# Side-chain swaps in an antibody against an Ltp family lipoprotein

The target was an Ltp family lipoprotein from the Terrabacteria group, possibly a single domain of it. The binder was an antibody Fv made of a heavy chain (HC) and a light chain (LC).

Target sequence: MANLPTEYKSALNKAYAYSEKMAMSKMGLYNQLTSEYGEKFSPEAAQYAIDNVKADWNSNTLIKARKYQDSMSMSPEAIRDQLTSEYGEKFTQEEADYAIQNLN

Starting Fv: VH: EVQLVESGGGLVKPGGSLKLSCAASGFTFRSANMSWVRQSPEKRLEWVAEVDPDLGKTYYPDTLTGRFTISRDNAKNTLYLEMTSLRSEDTAMYYCASDKAGVTYWGQGTLVTVSA VL: DIVMTQSPSSLAVSVGEKVTMSCRSSQSLDDEYGGASKLAWFQQKPGQSPKMLIYWGDERKSGVPDRFTGSGSGTDFTLTISSVQAEDLAVYYCKQELSGYTFGGGTKLEIK

A model of the two together, with the target as the first chain:
């Protein structure tokens, strides 16, 4: 941690905020950290952040799946599509499988 | 650079109609939640319409029942608000707003004046 | 609809003073599907559109000076400016994002 660039520390702090508060996927987090809309971190700082954030990606996927089911009355297969969509949550197929298997 | 540019405002008589546009750039438009928010001459802010990303589901406050229609064209990166049966209390600055992952951006607004 | 109440409606302070303002919601804004409070703070300077300061109740947007602090949870939220600057002259609005969007009536900050 000594001599770690401040940008890297800032990116990691934001990574914790997004993953914990928004149940964000790893790729969704990277995109948020680097995008003009979001935080505008360098690719290097964002990569450091997603490599070092301690997040439960499966848990995040399940949280999102339950929100879609409860709030939008979506079927399990529609939820799977939304979880993995490049325009949606950007979870991996394996994470979506976990979430669908653990839905009520 | 995120940019939201509203247009289509103007002077209309009560009972009239108007369609507002918001041109978006600098972000992936289809992945953002889009909304219209108006600010009255008394500076009160009121949400008037919202449309979800991708799924396109629309939401309106109960107070505007059936008079306003929000839509989005993801191919043109454009948000619309169709307003009908306009009343004097609809006089306001109309802002386009985008929301993604808690972060919000606002346009500069377009003025709608409803006056006899 | 979730009702948002801001107080005070206006206040005037000198440069360097600490300011707090309150935002209360008619129901909890804590999101059951995440750890965030669905509460944002916006600053609107004269003649400008609103700009975001704080989201999720306490997360400062990048580029916002650290003198701005959001705090609170549930139904009670506070925006604090630790040492007011002349450029902080604005109306401050809170907004809930849990169910639809509703705004508070605003707190006008004036500089003596």
């Amino acid at each position: 941690m000594a001599n770690l660039p401040t940008e890297y520390k800032s990116a990691l702090n934001k990574a914790y905020a997004y993953s914990e508060k928004m149940a964000m996927s790893k790729m969704g987090l990277y995109n948020q950290l680097t995008s003009e809309y979001g935080e505008k971190f360098s690719p290097e700082a964002a990569q450091y952040a997603i490599d070092n954030v301690k997040a439960d990606w499966n848990s995040n996927t399940l949280i999102k799946a339950r929100k879609y089911q409860d709030s939008m009355s979506m079927s399990p297969e529609a939820i799977r599509d939304q979880l993995t969509s490049e325009y949606g949550e950007k979870f991996t197929q394996e994470e979506a499988d976990y979430a669908i298997q653990n839905l009520n | 650079e995120v940019q939201l540019v509203e247009s289509g405002g103007g002077l209309v008589k009560p009972g009239g109609s108007l369609k507002l546009s918001c041109a978006a750039s600098g972000f992936t438009f289809r992945s953002a939640n889009m909304s219209w928010v108006r600010q009255s001459p008394e500076k009160r802010l009121e949400w008037v319409a919202e449309v979800d990303p991708d799924l396109g589901k629309t939401y309106y406050p109960d107070t505007l029942t059936g008079r306003f229609t929000i839509s989005r064209d993801n191919a043109k990166n454009t948000l619309y608000l169709e307003m009908t049966s306009l009343r004097s209390e609809d006089t306001a600055m109309y802002y386009c707003a985008s929301d993604k992952a808690g972060v919000t951006y606002w346009g500069q607004g377009t003025l709608v004046t409803v006056s006899a | 609809d979730i009702v948002m109440t801001q107080s005070p409606s206006s206040l005037a302070v000198s440069v360097g003073e600490k300011v707090t303002m309150s935002c209360r919601s008619s129901q909890s804004l804590d999101d059951e599907y995440g750890g965030a409070s669905k509460l944002a703070w916006f600053q609107q300077k004269p003649g400008q559109s609103p700009k975001m300061l704080i989201y999720w109740g306490d997360e400062r947007k990048s580029g916002v000076p650290d003198r701005f602090t959001g705090s609170g949870s549930g139904t009670d939220f506070t925006l604090t400016i630790s040492s007011v600057q002349a450029e902080d002259l604005a109306v401050y609005y809170c907004k809930q994002e849990l169910s639809g969007y509703t705004f508070g009536g605003g707190t006008k900050l004036e500089i003596k």

Numbering runs sequentially along each chain, and residues without an HC or LC label belong to the target. All structures and effects came from comparing computed models, and none was measured.

The site spanned helices and loops. Y37, in a loop, lay against HC CDR-H3 and its neighbours. A helical stretch bearing K14, Y18 and K21 faced LC CDR-L2, while R66, K67 and D70 met CDR-L1. Each trial was built on and compared with the parent, the best design up to that point.

## Trial 1: LC E59A and LC S62P

In CDR-L2, LC E59 lay against K14 in a salt bridge, and LC S62 hydrogen-bonded to E39. Swapping in alanine and proline left a weaker predicted binder. The variant could not be placed reliably, but neither new side chain could have made those polar bonds, which may explain the loss.

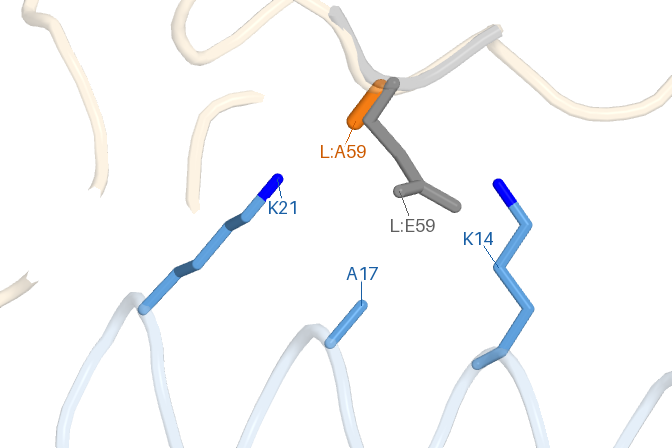
LC E59A overlaid on the parent's pose near K14, A17 and K21, with the old side chain gray, the new one orange and target residues blue. In every panel, a dashed line is a polar contact in that particular model; the text goes by what most predictions agree on, which may be fewer bonds.

## Trial 2: HC D54E and LC Y33F

HC D54, in CDR-H2, only grazed Q82, Y87 and G88. LC Y33, in CDR-L1, rested on R66, K67 and D70 and hydrogen-bonded to D70. The variant showed poorer predicted binding, and its pose was uncertain. Phenylalanine lacks the hydroxyl that could bond to D70, though the longer HC acid may also have mattered.

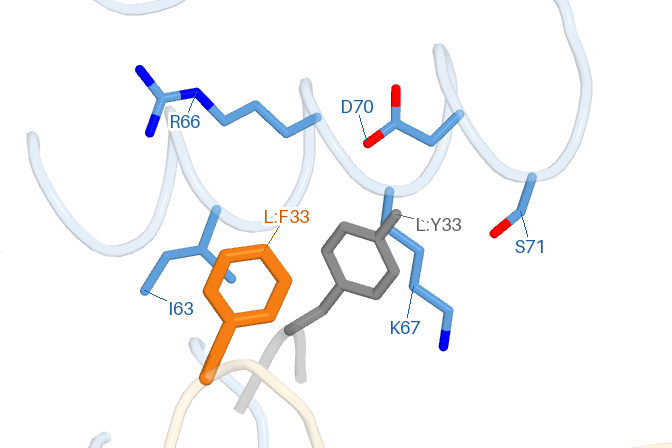
LC Y33F overlaid on the parent's pose near R66, K67 and D70.

## Trial 3: HC V103A and LC Y33T

HC V103, in CDR-H3, held Y37 through packing and a backbone hydrogen bond, while LC Y33 covered R66, K67 and D70. Introduced together, these swaps impaired modelled binding. No dependable pose emerged. Both side chains shrank, probably leaving less surface against the target.

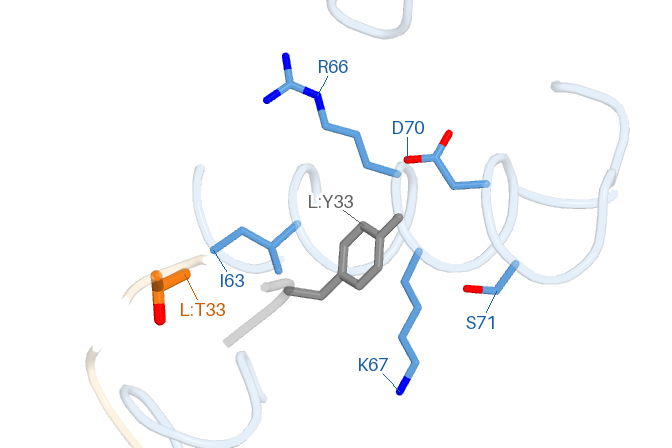
LC Y33T overlaid on the parent's pose beside R66, K67 and D70.

## Trial 4: HC S98Y and LC G35W

HC S98, in CDR-H3, touched Y37 and hydrogen-bonded to it through both backbone and side chain. LC G35, in CDR-L1, bonded backbone to backbone with E20. The binder with both swaps was a weaker predicted hit than the parent. Its placement was unclear, but large rings could plausibly have crowded these close approaches.

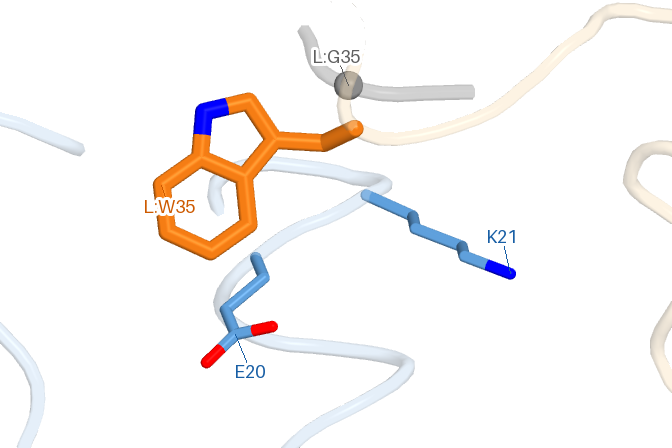
LC G35W overlaid on the parent's pose near E20 and K21.

## Trial 5: HC D52E, LC Y33M and LC E59L

HC D52, in CDR-H2, brushed M72. LC Y33 bonded to D70, and LC E59 paired with K14. With these swaps installed, the binder proved inferior in the prediction, and its contacts were unresolved. Methionine and leucine offered hydrophobic surface, but probably could not replace the polar bonds.

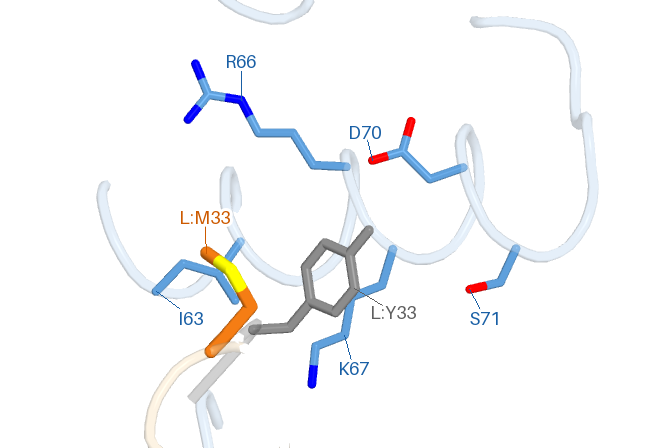
LC Y33M with R66, K67 and D70.

## Trial 6: HC G26Y, HC R30K and HC T104A

In CDR-H1, HC G26 skimmed E36 and Y37, and HC R30 leaned on Y87. HC T104, in CDR-H3, hardly reached Y37. The outcome was a predicted loss of binding, without a trustworthy pose. The modest original contacts did not point to a clear cause.

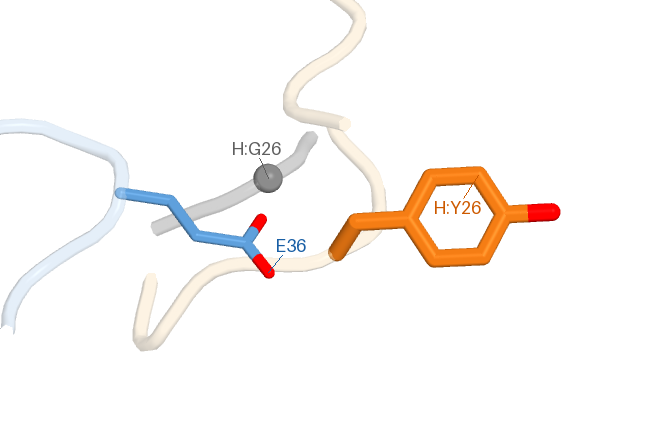
HC G26Y with E36.

## Trial 7: HC K100W, LC D31K and LC G35D

HC K100, in CDR-H3, lay against Y37 and bonded to it through its backbone. In CDR-L1, LC D31 had no lasting contact and LC G35 bonded to E20. Swapping in all three gave weaker modelled binding and no settled pose. As with tryptophan, any side chain at LC 35 may have disturbed a loop shape that relied on glycine, though the other swaps could share the blame.

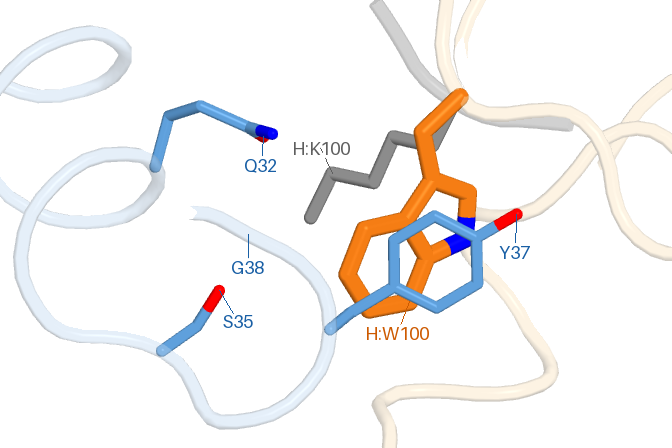
HC K100W overlaid on the parent's pose near Q32, Y37 and G38.

## Trial 8: HC S98G, HC D99H and LC Y33Q

HC S98 and the backbone of HC D99 both hydrogen-bonded to Y37, and LC Y33 lay across R66, K67 and D70. This variant showed poorer computed binding and could not be positioned with confidence. Glycine removed the serine hydroxyl and glutamine removed the ring, so both patches may have suffered.

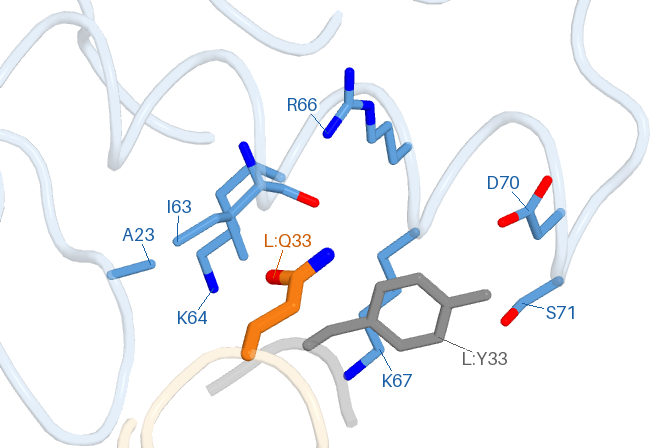
LC Y33Q overlaid on the parent's pose among R66, K67 and D70.

## Trial 9: LC Y33V and LC G35E

These CDR-L1 swaps replaced the tyrosine bonded to D70 and the glycine bonded to E20. When introduced, they were predicted to impair binding. The pose remained uncertain, but valine probably fell short of tyrosine's reach, and LC 35 again lost glycine's flexibility.

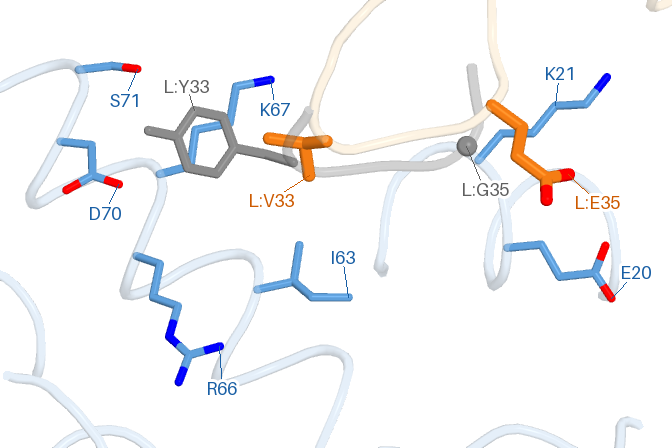
LC Y33V and LC G35E with E20, K21, R66, K67 and D70.

## Trial 10: HC V103I and LC Y101Q

HC V103 packed against Y37 and bonded to it through its backbone, whereas LC Y101, in CDR-L3, made no persistent contact. The binder with this pair was a far stronger predicted hit and became the parent.

HC I103 kept the Y37 contacts and also reached G38. LC Q101 stayed clear of the target, and LC E59 gained a salt bridge with K21. Isoleucine's extra carbon probably filled space beside the loop, consistent with the loss in the alanine variant, although neither swap was tested alone.

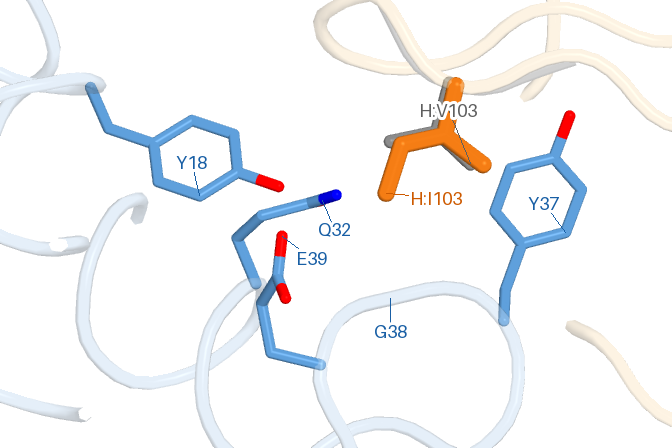
HC V103I with Y37, G38 and E39.

## Trial 11: HC A32H, HC D54H and LC G34T

HC A32, in CDR-H1, had no stable contact. In this parent, HC D54 hydrogen-bonded to Q82 and touched Y87, while LC G34, in CDR-L1, just grazed E20 and K21. With the three swaps installed, the binder was predicted to be superior, and it became the parent.

HC H32 settled against Y37. HC H54 kept the Q82 bond and packed against Y68, M72 and Q82, perhaps because a polar ring offered a broader face than aspartate or the earlier glutamate. LC T34 lay on K21 and hydrogen-bonded to its backbone. Elsewhere, LC D31 gained a salt bridge with K67, HC K100 let go of Y37, and LC E59 lost its bridge to K21. The added contacts apparently outweighed those losses.

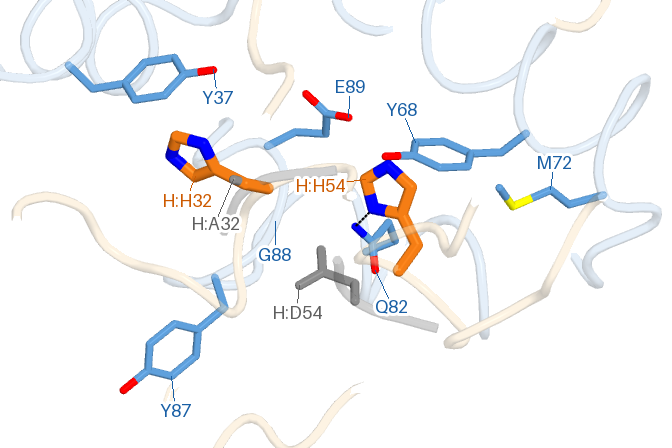
HC D54H and HC A32H with Y37, Y68, M72 and Q82.

## Trial 12: LC A36G, LC D58N and LC S62R

LC A36, in CDR-L1, touched K21. In CDR-L2, LC D58 formed a salt bridge with K21 and LC S62 bonded to E39. The outcome was a large predicted loss of binding, with no reliable pose. K21 stood to lose both packing and a charge partner, and arginine may have fitted poorly in serine's place.

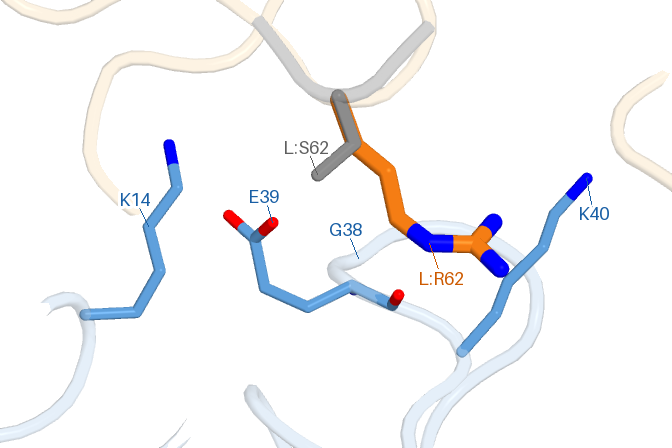
LC S62R overlaid on the parent's pose near K14, E39 and K40.

## Trial 13: LC Y33F, LC R60Y and LC S62H

LC Y33 hydrogen-bonded to D70, the backbone of LC R60 in CDR-L2 to K14, and LC S62 to E39. These swaps left a far weaker predicted binder whose placement was uncertain. The loss of the hydroxyls at LC 33 and LC 62 was a plausible cause, in line with earlier variants at both positions.

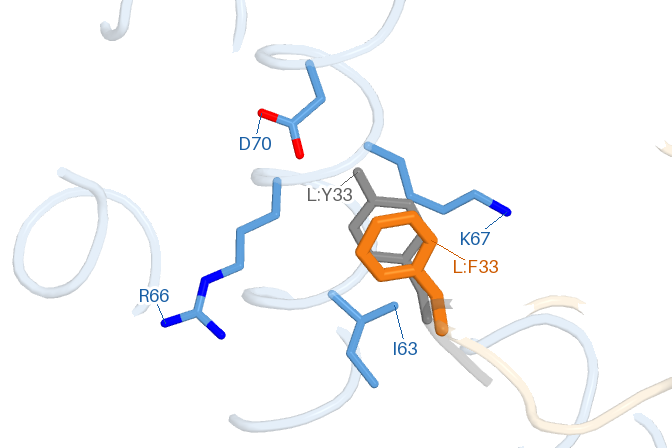
LC Y33F overlaid on the parent's pose with I63, R66, K67 and D70.

## Trial 14: HC T58K, LC D31E and LC K38L

HC T58, in CDR-H2, made no regular contact. In CDR-L1, LC D31 formed a salt bridge with K67, while LC K38 put a positive charge near that same lysine. The variant showed better predicted binding and became the parent.

Neither HC K58 nor LC L38 engaged the target, and LC E31 only brushed K21 and K67. Since the gain came despite a lost salt bridge, relief of the repulsion between lysines was a likely, though unisolated, reason.

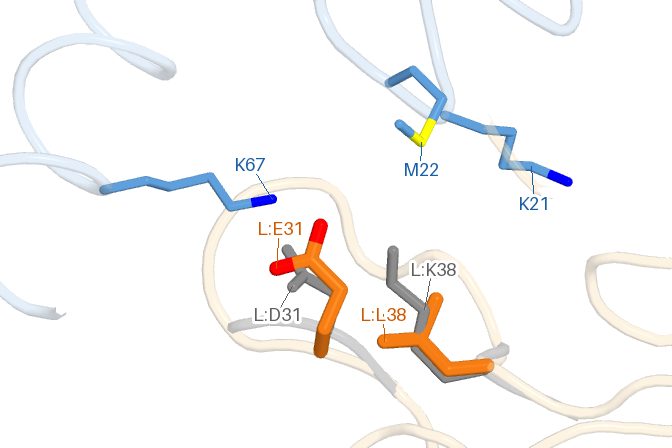
LC D31E and LC K38L with K21, M22 and K67.

## Trial 15: HC D99T and HC G102S

In CDR-H3, HC D99 bonded to Y37 through its backbone, and HC G102 had no consistent contact. Together, the swaps greatly impaired modelled binding.

HC S102 hydrogen-bonded to Y18 and Q32, and HC H54 gained packing against Q82, but HC T99 lost hold of Y37. The new contacts evidently did not compensate, perhaps because the swaps reshaped the loop around Y37.

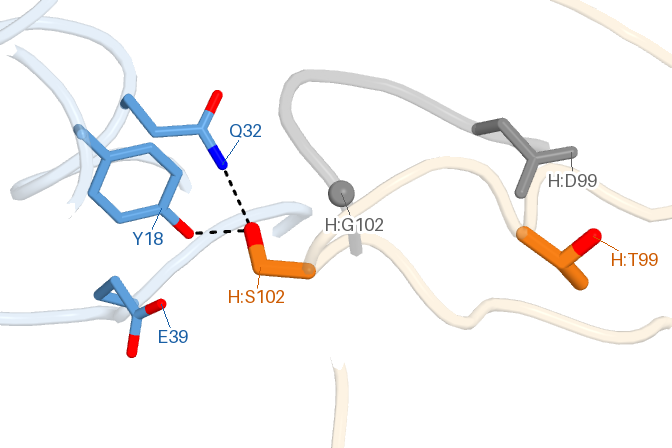
HC G102S and HC D99T near Y18, Q32 and E39, with the parent overlaid on the new pose.

## The resulting design

The best design came from trial 14 and was predicted to bind far better than the start, with a confidently modelled interface. It carried HC A32H, D54H, T58K and V103I, and LC D31E, G34T, K38L and Y101Q.

Final Fv: VH: EVQLVESGGGLVKPGGSLKLSCAASGFTFRSHNMSWVRQSPEKRLEWVAEVDPHLGKKYYPDTLTGRFTISRDNAKNTLYLEMTSLRSEDTAMYYCASDKAGITYWGQGTLVTVSA VL: DIVMTQSPSSLAVSVGEKVTMSCRSSQSLDEEYTGASLLAWFQQKPGQSPKMLIYWGDERKSGVPDRFTGSGSGTDFTLTISSVQAEDLAVYYCKQELSGQTFGGGTKLEIK

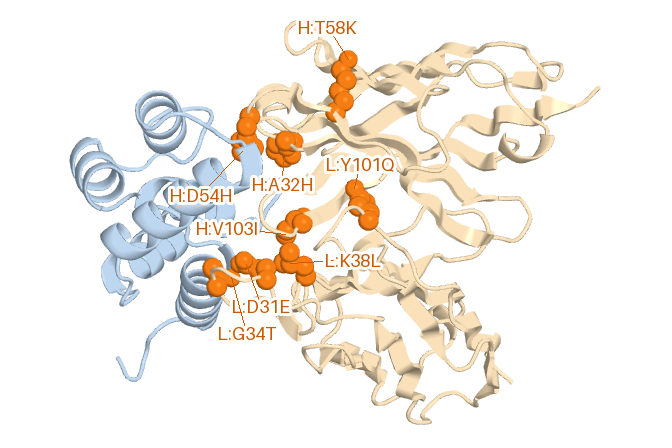
The final complex, with the target pale blue, the binder pale orange and side chains that differ from the start as orange spheres.

## What this target wants from a binder

Because swaps came in groups, these preferences are inferences. The predictions favored enclosing Y37 with hydrogen bonds from HC S98, D99 and Y105, a branched hydrophobic side chain such as isoleucine at HC 103, and a ring at HC 32. A polar ring at HC 54 suited Y68, M72 and Q82.

On the LC side, they favored tyrosine at 33 for R66, K67 and D70, threonine at 34 for K21, and glycine at 35 beside E20. Acids at LC 58 and 59 matched K21 and K14, and serine at LC 62 matched E39. The untested LC Y55 and W56 supplied aromatic contacts around Y18.

The predictions argued against stripping out those polar partners, adding bulk at HC 98 or LC 35, and placing positive charge near K67. They also disfavored trading CDR-H3's hold on Y37 for new hydrogen bonds nearby.